The starting design is a 71-residue helical minibinder set against a bacterial polymerase beta nucleotidyltransferase domain-containing protein.

Target sequence: MNKTESDKERFDRYKKILLDIIYKELPNCKVYLFGSRARNDHSSGSDIDLAVDIGVRINFDKIYKIKDLIEETTIPLNVDLVDFQTATGAFREEIEKDGILWKN

Starting design: SPEEEETEEIIEFLMRFYEYVKENGGKGVSKEELKEIEELAKELERSELITDEQRQRLAYLRRFVRKLLRQ

A model of the two together, with the target as the first chain:
């Protein structure tokens, strides 16, 4: 059987995969989509930019464990994962301005 | 320490490179060189020897380089 996913269905599948990984490691986090995909000015190959927030700085080993798990998936896009509590200046402003809550 | 000094030197190089490509759009830099820079920045981003601010600047460099690679 030769069924194809719509672009929306495919992205929703990526979102579910990413949230499952993040939630398993950080069950009480908020997750925001930011960057070009949140602004809806992206191309099909654009990165998926995510910010995670647990109210305090996330342990270094934990954030990189999550990044490694994400890289092991079949998602064919680069996924940037940022700890919101470490973001400052223009980077933090970008997340605050454009961020779309994926998980509360 | 010698490791911290080497790391700082690499960061300084990467930040000067970032300023260069921002100003000229990557003119004179091959796609292979851009890929090498992105991989070096990715490795350095994992270092515990850098500050959060340096890490964020590396993240911006990597996003910019990947944008150039997609052109």
């Amino acid at each position: 059987m030769n069924k194809t996913e719509s672009d929306k269905e495919r992205f929703d599948r990526y979102k579910k995969i990413l949230l499952d990984i993040i939630y398993k490691e950080l069950p009480n986090c908020k997750v925001y989509l930011f960057g070009s995909r949140a602004r809806n000015d992206h191309s099909s190959g654009s990165d998926i930019d995510l910010a995670v927030d647990i109210g305090v700085r996330i342990n270094f080993d934990k954030i990189y464990k999550i990044k490694d798990l994400i890289e092991e998936t079949t998602i064919p896009l680069n996924v940037d994962l940022v700890d919101f509590q470490t973001a400052t200046g223009a980077f933090r402003e970008e997340i605050e301005k454009d961020g779309i809550l994926w998980k509360n | 320490s010698p490791e911290e000094e080497e790391t700082e030197e690499i960061i300084e190089f990467l930040m000067r490179f970032y300023e260069y490509v921002k100003e000229n759009g990557g003119k004179g830099v091959s796609k292979e060189e851009l890929k090498e820079i992105e991989e070096l920045a990715k490795e350095l981003e994992r270092s515990e020897l850098i500050t959060d601010e340096q890490r964020q600047r590396l993240a911006y460099l990597r996003r910019f380089v990947r944008k150039l690679l997609r052109q």

The binder's second helix presents K42, E45 and R46 to a helical stretch of the target carrying Y64, K67, D68 and E71. In the following loop, binder E48 rests on target F60. The third helix, from D52 to R70, runs past target T86, T88 and F91 and extends arginines towards the acidic target residues D47, D49, D80 and E94. All structures and effects described here are computed predictions rather than measurements, and real binding may differ. Each variant is compared with the incumbent, the best design up to that point.

## K42S

After K42S, predicted binding falls far below that of the starting design. The lysine, on the binder's second helix, forms a salt bridge with target E71, whereas the serine variant cannot be placed reliably on the target. Serine is short and uncharged, so the loss of this pairing is a plausible cause. K42 stays.

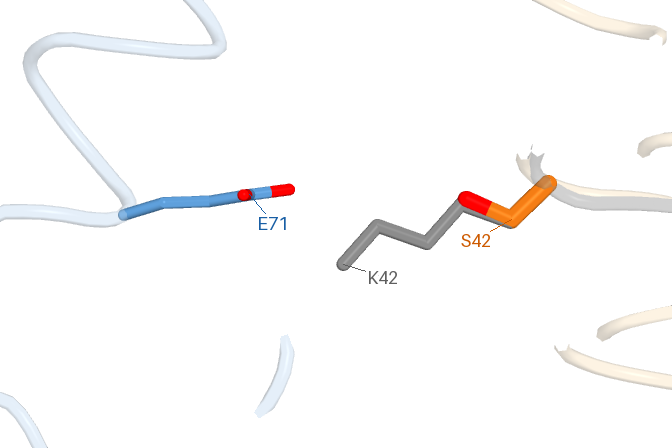
K42S laid onto the earlier design's pose, with the old side chain in gray, the new one in orange and target E71 in blue. Each close-up shows one of several predicted models, with close polar atoms joined by dashes; a bond that most other predictions lack is treated as absent in the text.

## A59F

Next to the incumbent, the A59F variant is predicted to bind better. Alanine on the third helix makes no lasting contact, while phenylalanine reaches target F34, D80, V82 and F91. Filling this largely hydrophobic patch appears to outweigh the loss of binder E45's salt bridge to target K67 and of binder Q56's contact with target A87. A59F is carried forward.

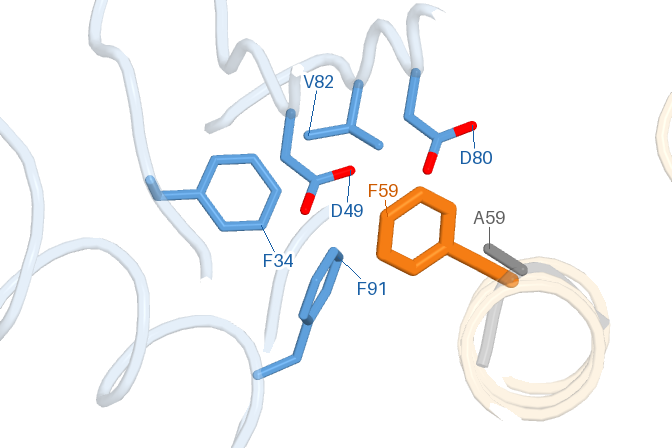
A59F among target F34, D49, D80, V82 and F91.

## R57E

The model suggests that R57E enhances recognition of the target. Neither side chain at this third-helix position of the binder touches the target consistently, so the contacts do not explain the gain. An effect on the binder's own helix or overall charge is possible. The replacement is kept.

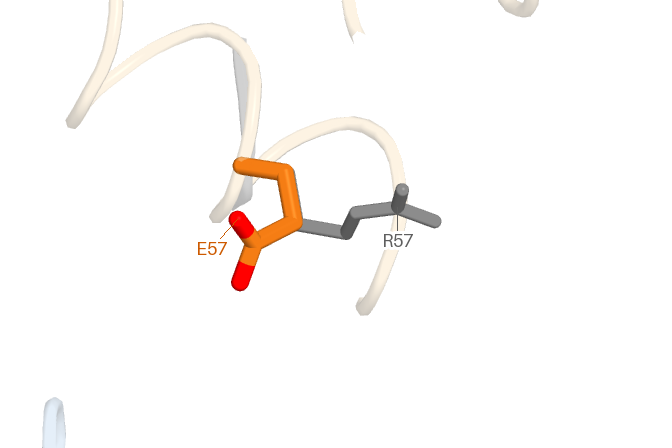
R57E on the binder, with no target residue near enough to be drawn.

## R46T

With the incumbent as the baseline, R46T sharply lowers predicted affinity. The second-helix arginine lies against target Y64 and pairs with target D68, and threonine keeps only the Y64 contact. Binder E45 regains its salt bridge to target K67, while binder R62 loses one to target D80. Reaching D68 probably takes a long, positive side chain, and R46 is retained.

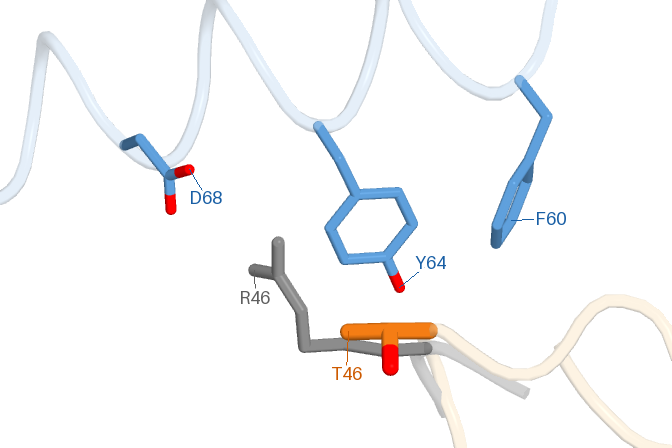
R46T beside target F60, Y64 and D68.

## Y60K

After Y60K, modelled binding improves. The binder's tyrosine, on the third helix, rests on target F91 and hydrogen-bonds to its backbone, whereas lysine only grazes that residue. Losing contact does not account for a gain, although the bulky ring may fit this site awkwardly. Y60K enters the incumbent.

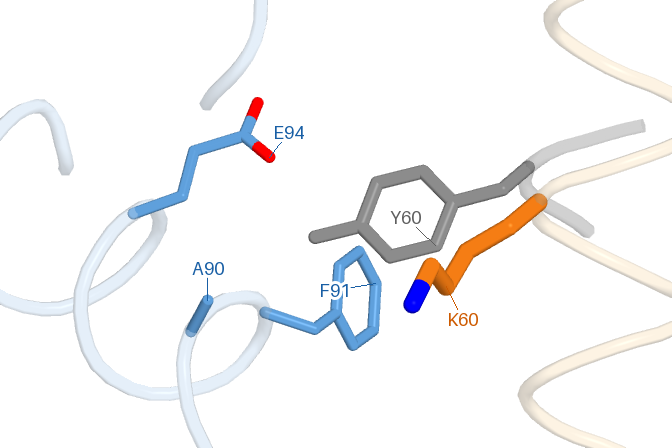
Y60K near target A90, F91 and E94.

## Q56H

Compared with the incumbent, the Q56H variant is expected to bind far worse. Glutamine on the third helix hydrogen-bonds to the backbone of target T88 and leans on target F91. With histidine, no dependable binding arrangement emerges, perhaps because a rigid ring cannot follow the path of the flexible amide side chain. Q56 remains.

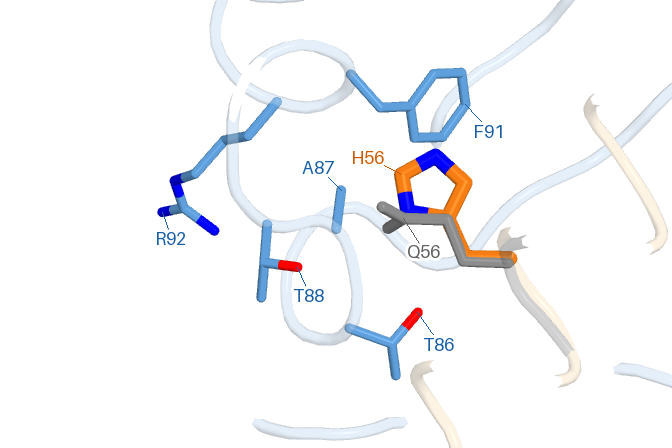
Q56H laid onto the earlier design's pose, with target T86, A87, T88, F91 and R92.

## E48K

The model indicates that E48K strengthens recognition. Both residues lie against target F60 from the binder's loop, but glutamate puts a negative charge beside target D61, where lysine forms a salt bridge. Target D80 also exchanges binder R62 for R66 as its partner. Relief of the repulsion is a likely source of the gain, and E48K is adopted.

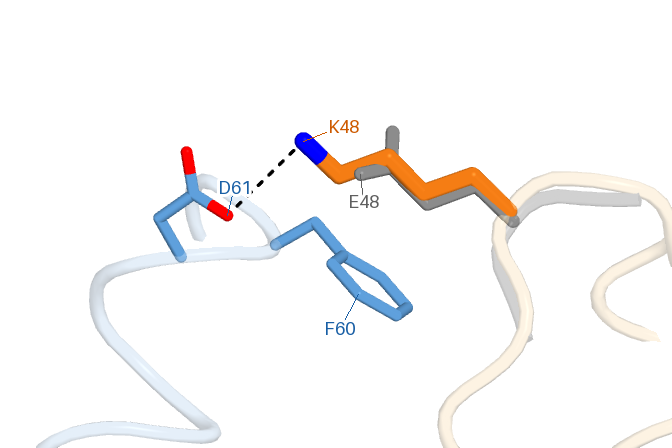
E48K beside target F60 and D61.

## D52L

Relative to the incumbent, D52L lowers computed affinity. The aspartate, early in the third helix, forms a salt bridge with target R57 and touches target T86. Leucine touches both but cannot pair with the charge. That loss seems to dominate, even though binder R55 no longer sits close to the like-charged target R57. D52 is kept.

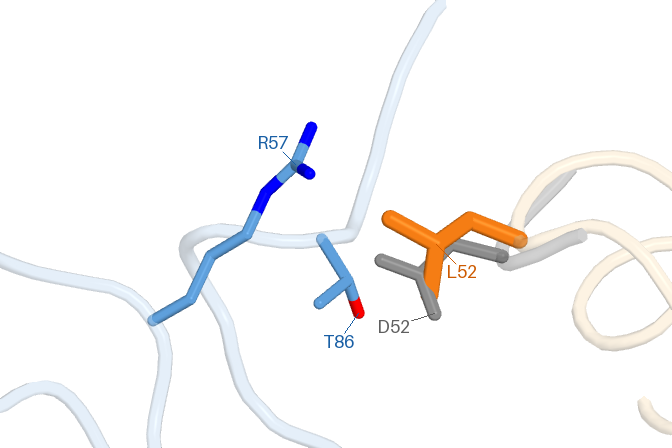
D52L with target R57 and T86.

## F59R

After F59R, predicted binding is greatly reduced. The binder's phenylalanine nestles against target D80, V82 and F91, while the arginine variant has no trustworthy placement. Although D80 could offer a charge partner, the site appears to favor a nonpolar ring over a charged group that is costly to bury. F59 stays.

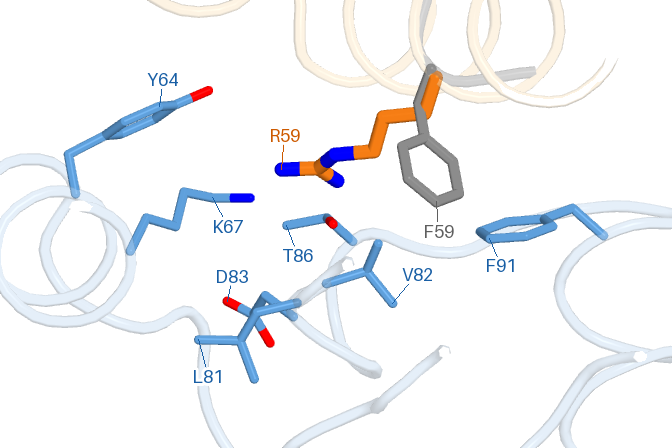
F59R laid onto the earlier design's pose, with target residues including L81, V82, D83 and F91.

## R63Q

Next to the incumbent, the R63Q variant is predicted to bind worse. This third-helix arginine forms salt bridges with target D49 and E94, despite lying near the positive target R39. Glutamine instead hydrogen-bonds to target D49 and D80. In so acidic a region, neutral hydrogen bonds are probably a poor substitute for charge pairing, and R63 remains.

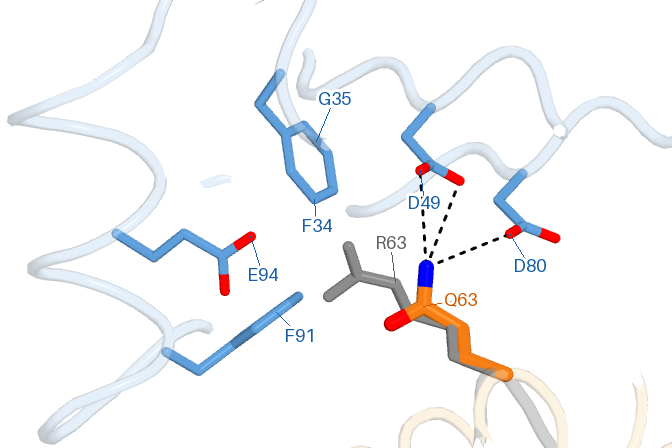
R63Q among target residues including D49, D80, F91 and E94.

## R46Y

The model suggests that R46Y severely hinders recognition. The binder's arginine engages target Y64 and D68, but the position of the tyrosine variant on the target is left uncertain. Tyrosine could in principle stack on Y64, yet it offers D68 no positive charge, and its bulk may add to the difficulty. The incumbent is unchanged.

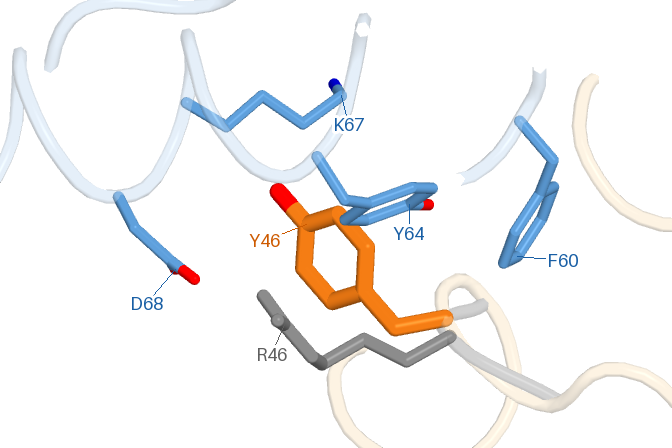
R46Y laid onto the earlier design's pose, with target F60, Y64, K67 and D68.

## K60L

Taking the incumbent as the baseline, K60L raises predicted affinity. Where the binder's lysine merely brushes target F91, leucine settles against the ring. The gain comes although binder R63 loses its salt bridge to target D49 and binder R66 its packing against target D47. Since tyrosine also contacts F91 yet ranks below lysine, a compact aliphatic shape may be what suits the site. K60L is carried forward.

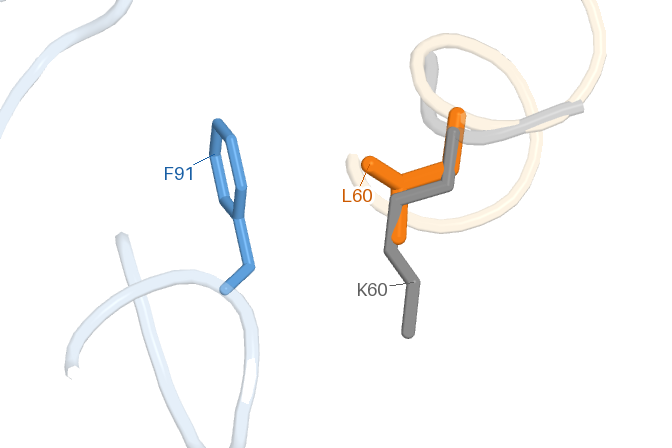
K60L next to target F91.

## Q56I

After Q56I, modelled binding is reduced. Isoleucine contacts target T86 and F91, but its side chain cannot make glutamine's hydrogen bond to the target T88 backbone. New contacts elsewhere, from binder E45 and R55 to target Y64 and from binder D52 to target R57, apparently do not compensate. Glutamine is retained.

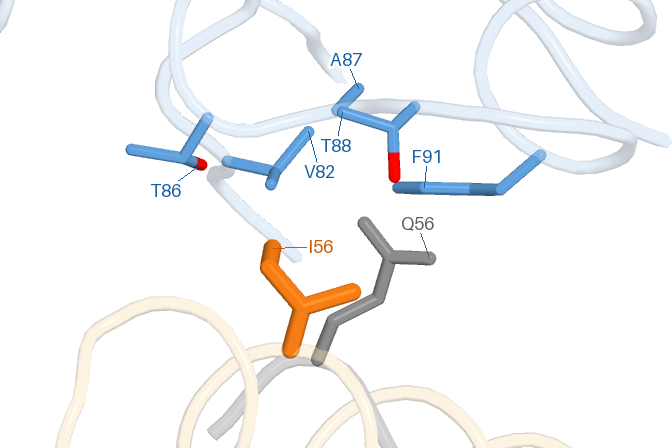
Q56I with target V82, T86, A87, T88 and F91.

## K48Y

Set beside the incumbent, the K48Y variant is expected to bind about equally well. Tyrosine preserves the loop's contact with target F60 and replaces the salt bridge to target D61 with a hydrogen bond. This suggests that avoiding a negative charge here matters more than supplying a positive one. The incumbent keeps K48.

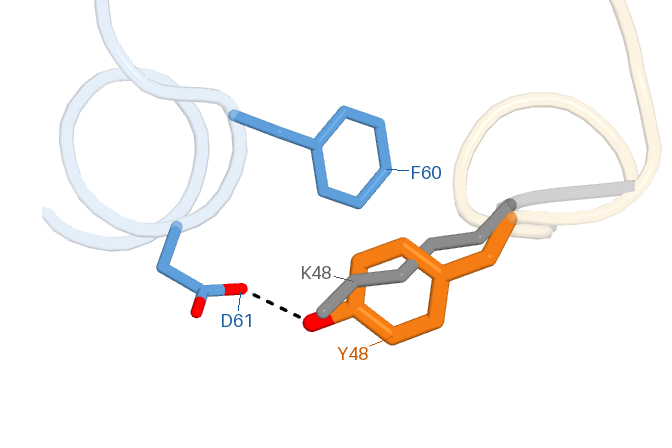
K48Y beside target F60 and D61.

## E45L

According to the model, E45L hinders recognition. This second-helix position hydrogen-bonds to target Y64 through its backbone, and leucine does the same, so the contacts leave the decline unexplained. E45 stays.

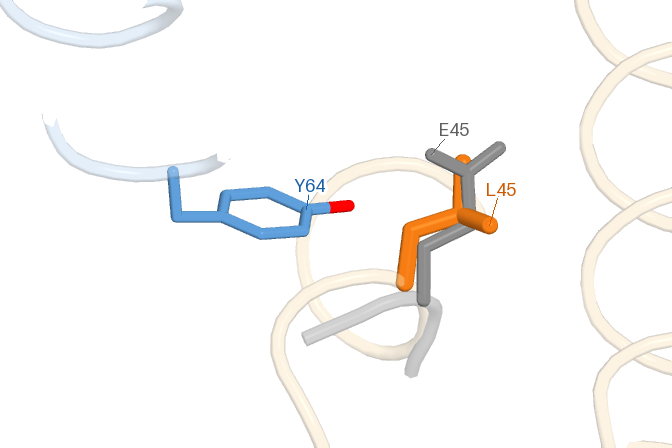
E45L next to target Y64.

## Q56S

Against the incumbent, Q56S lowers predicted affinity. Like glutamine, serine bonds to the target T88 backbone and touches target F91. Binder F59 also regains contact with target F34, and binder R63 its salt bridge to target D49. These contacts do not explain the loss, though glutamine's greater length may give a better fit. Q56 is kept.

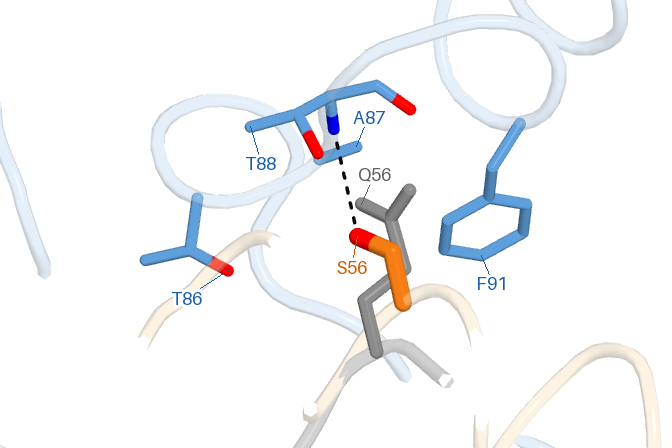
Q56S with target T86, A87, T88 and F91.

## R46H

After R46H, predicted binding is reduced. Histidine stays against target Y64 but lacks the salt bridge that the binder's arginine makes to target D68. The penalty is smaller than with threonine or tyrosine, but all of them point to a need for arginine's reach and charge. R46 remains.

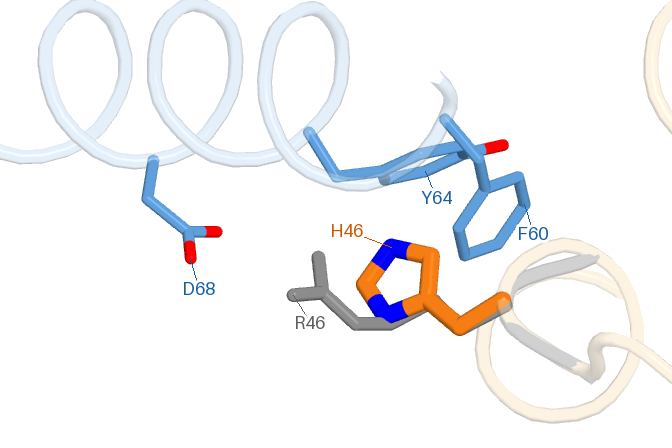
R46H beside target F60, Y64 and D68.

## The resulting design and the target's preferences

The best design in the series carries E48K, R57E, A59F and Y60L. It is predicted to bind far better than the starting design, and its interface is modelled with confidence.

Final design: SPEEEETEEIIEFLMRFYEYVKENGGKGVSKEELKEIEELAKELERSKLITDEQRQELFLLRRFVRKLLRQ

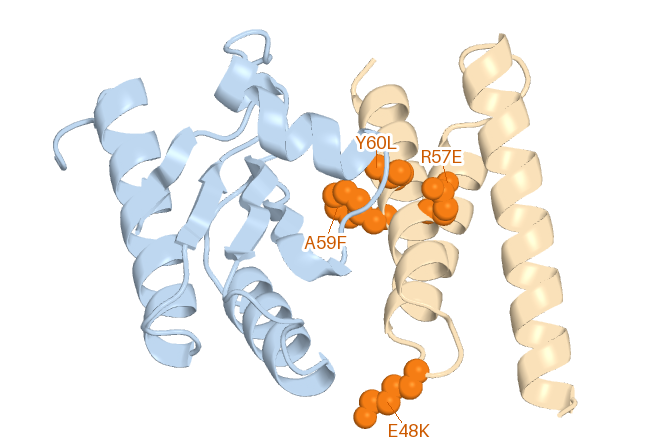
The whole final complex, with the target in pale blue, the binder in pale orange and the side chains that differ from the start as orange spheres.

The predictions favor a hydrophobic center surrounded by complementary charges. At the center, binder position 59 does best with phenylalanine against target V82 and F91, and position 60 with leucine against F91. Beside them, binder Q56 reaches the target T88 backbone, and histidine, isoleucine and serine all fall short of it.

Around this center, the predictions favor long, positive side chains at binder positions 42, 46 and 63, facing target E71, D68 and E94, and aspartate at binder position 52, facing target R57. Binder position 48 accepts lysine or tyrosine, each of which lies on target F60 and offers target D61 a polar partner. Binder R66 and R70 also pair with target acids, though neither is varied, and glutamate is preferred at binder positions 45 and 57 for reasons the contacts do not reveal. The choices to avoid, on these predictions, are an acid beside target D61, a charge at binder position 59, and neutral replacements for binder K42, R46, D52 or R63.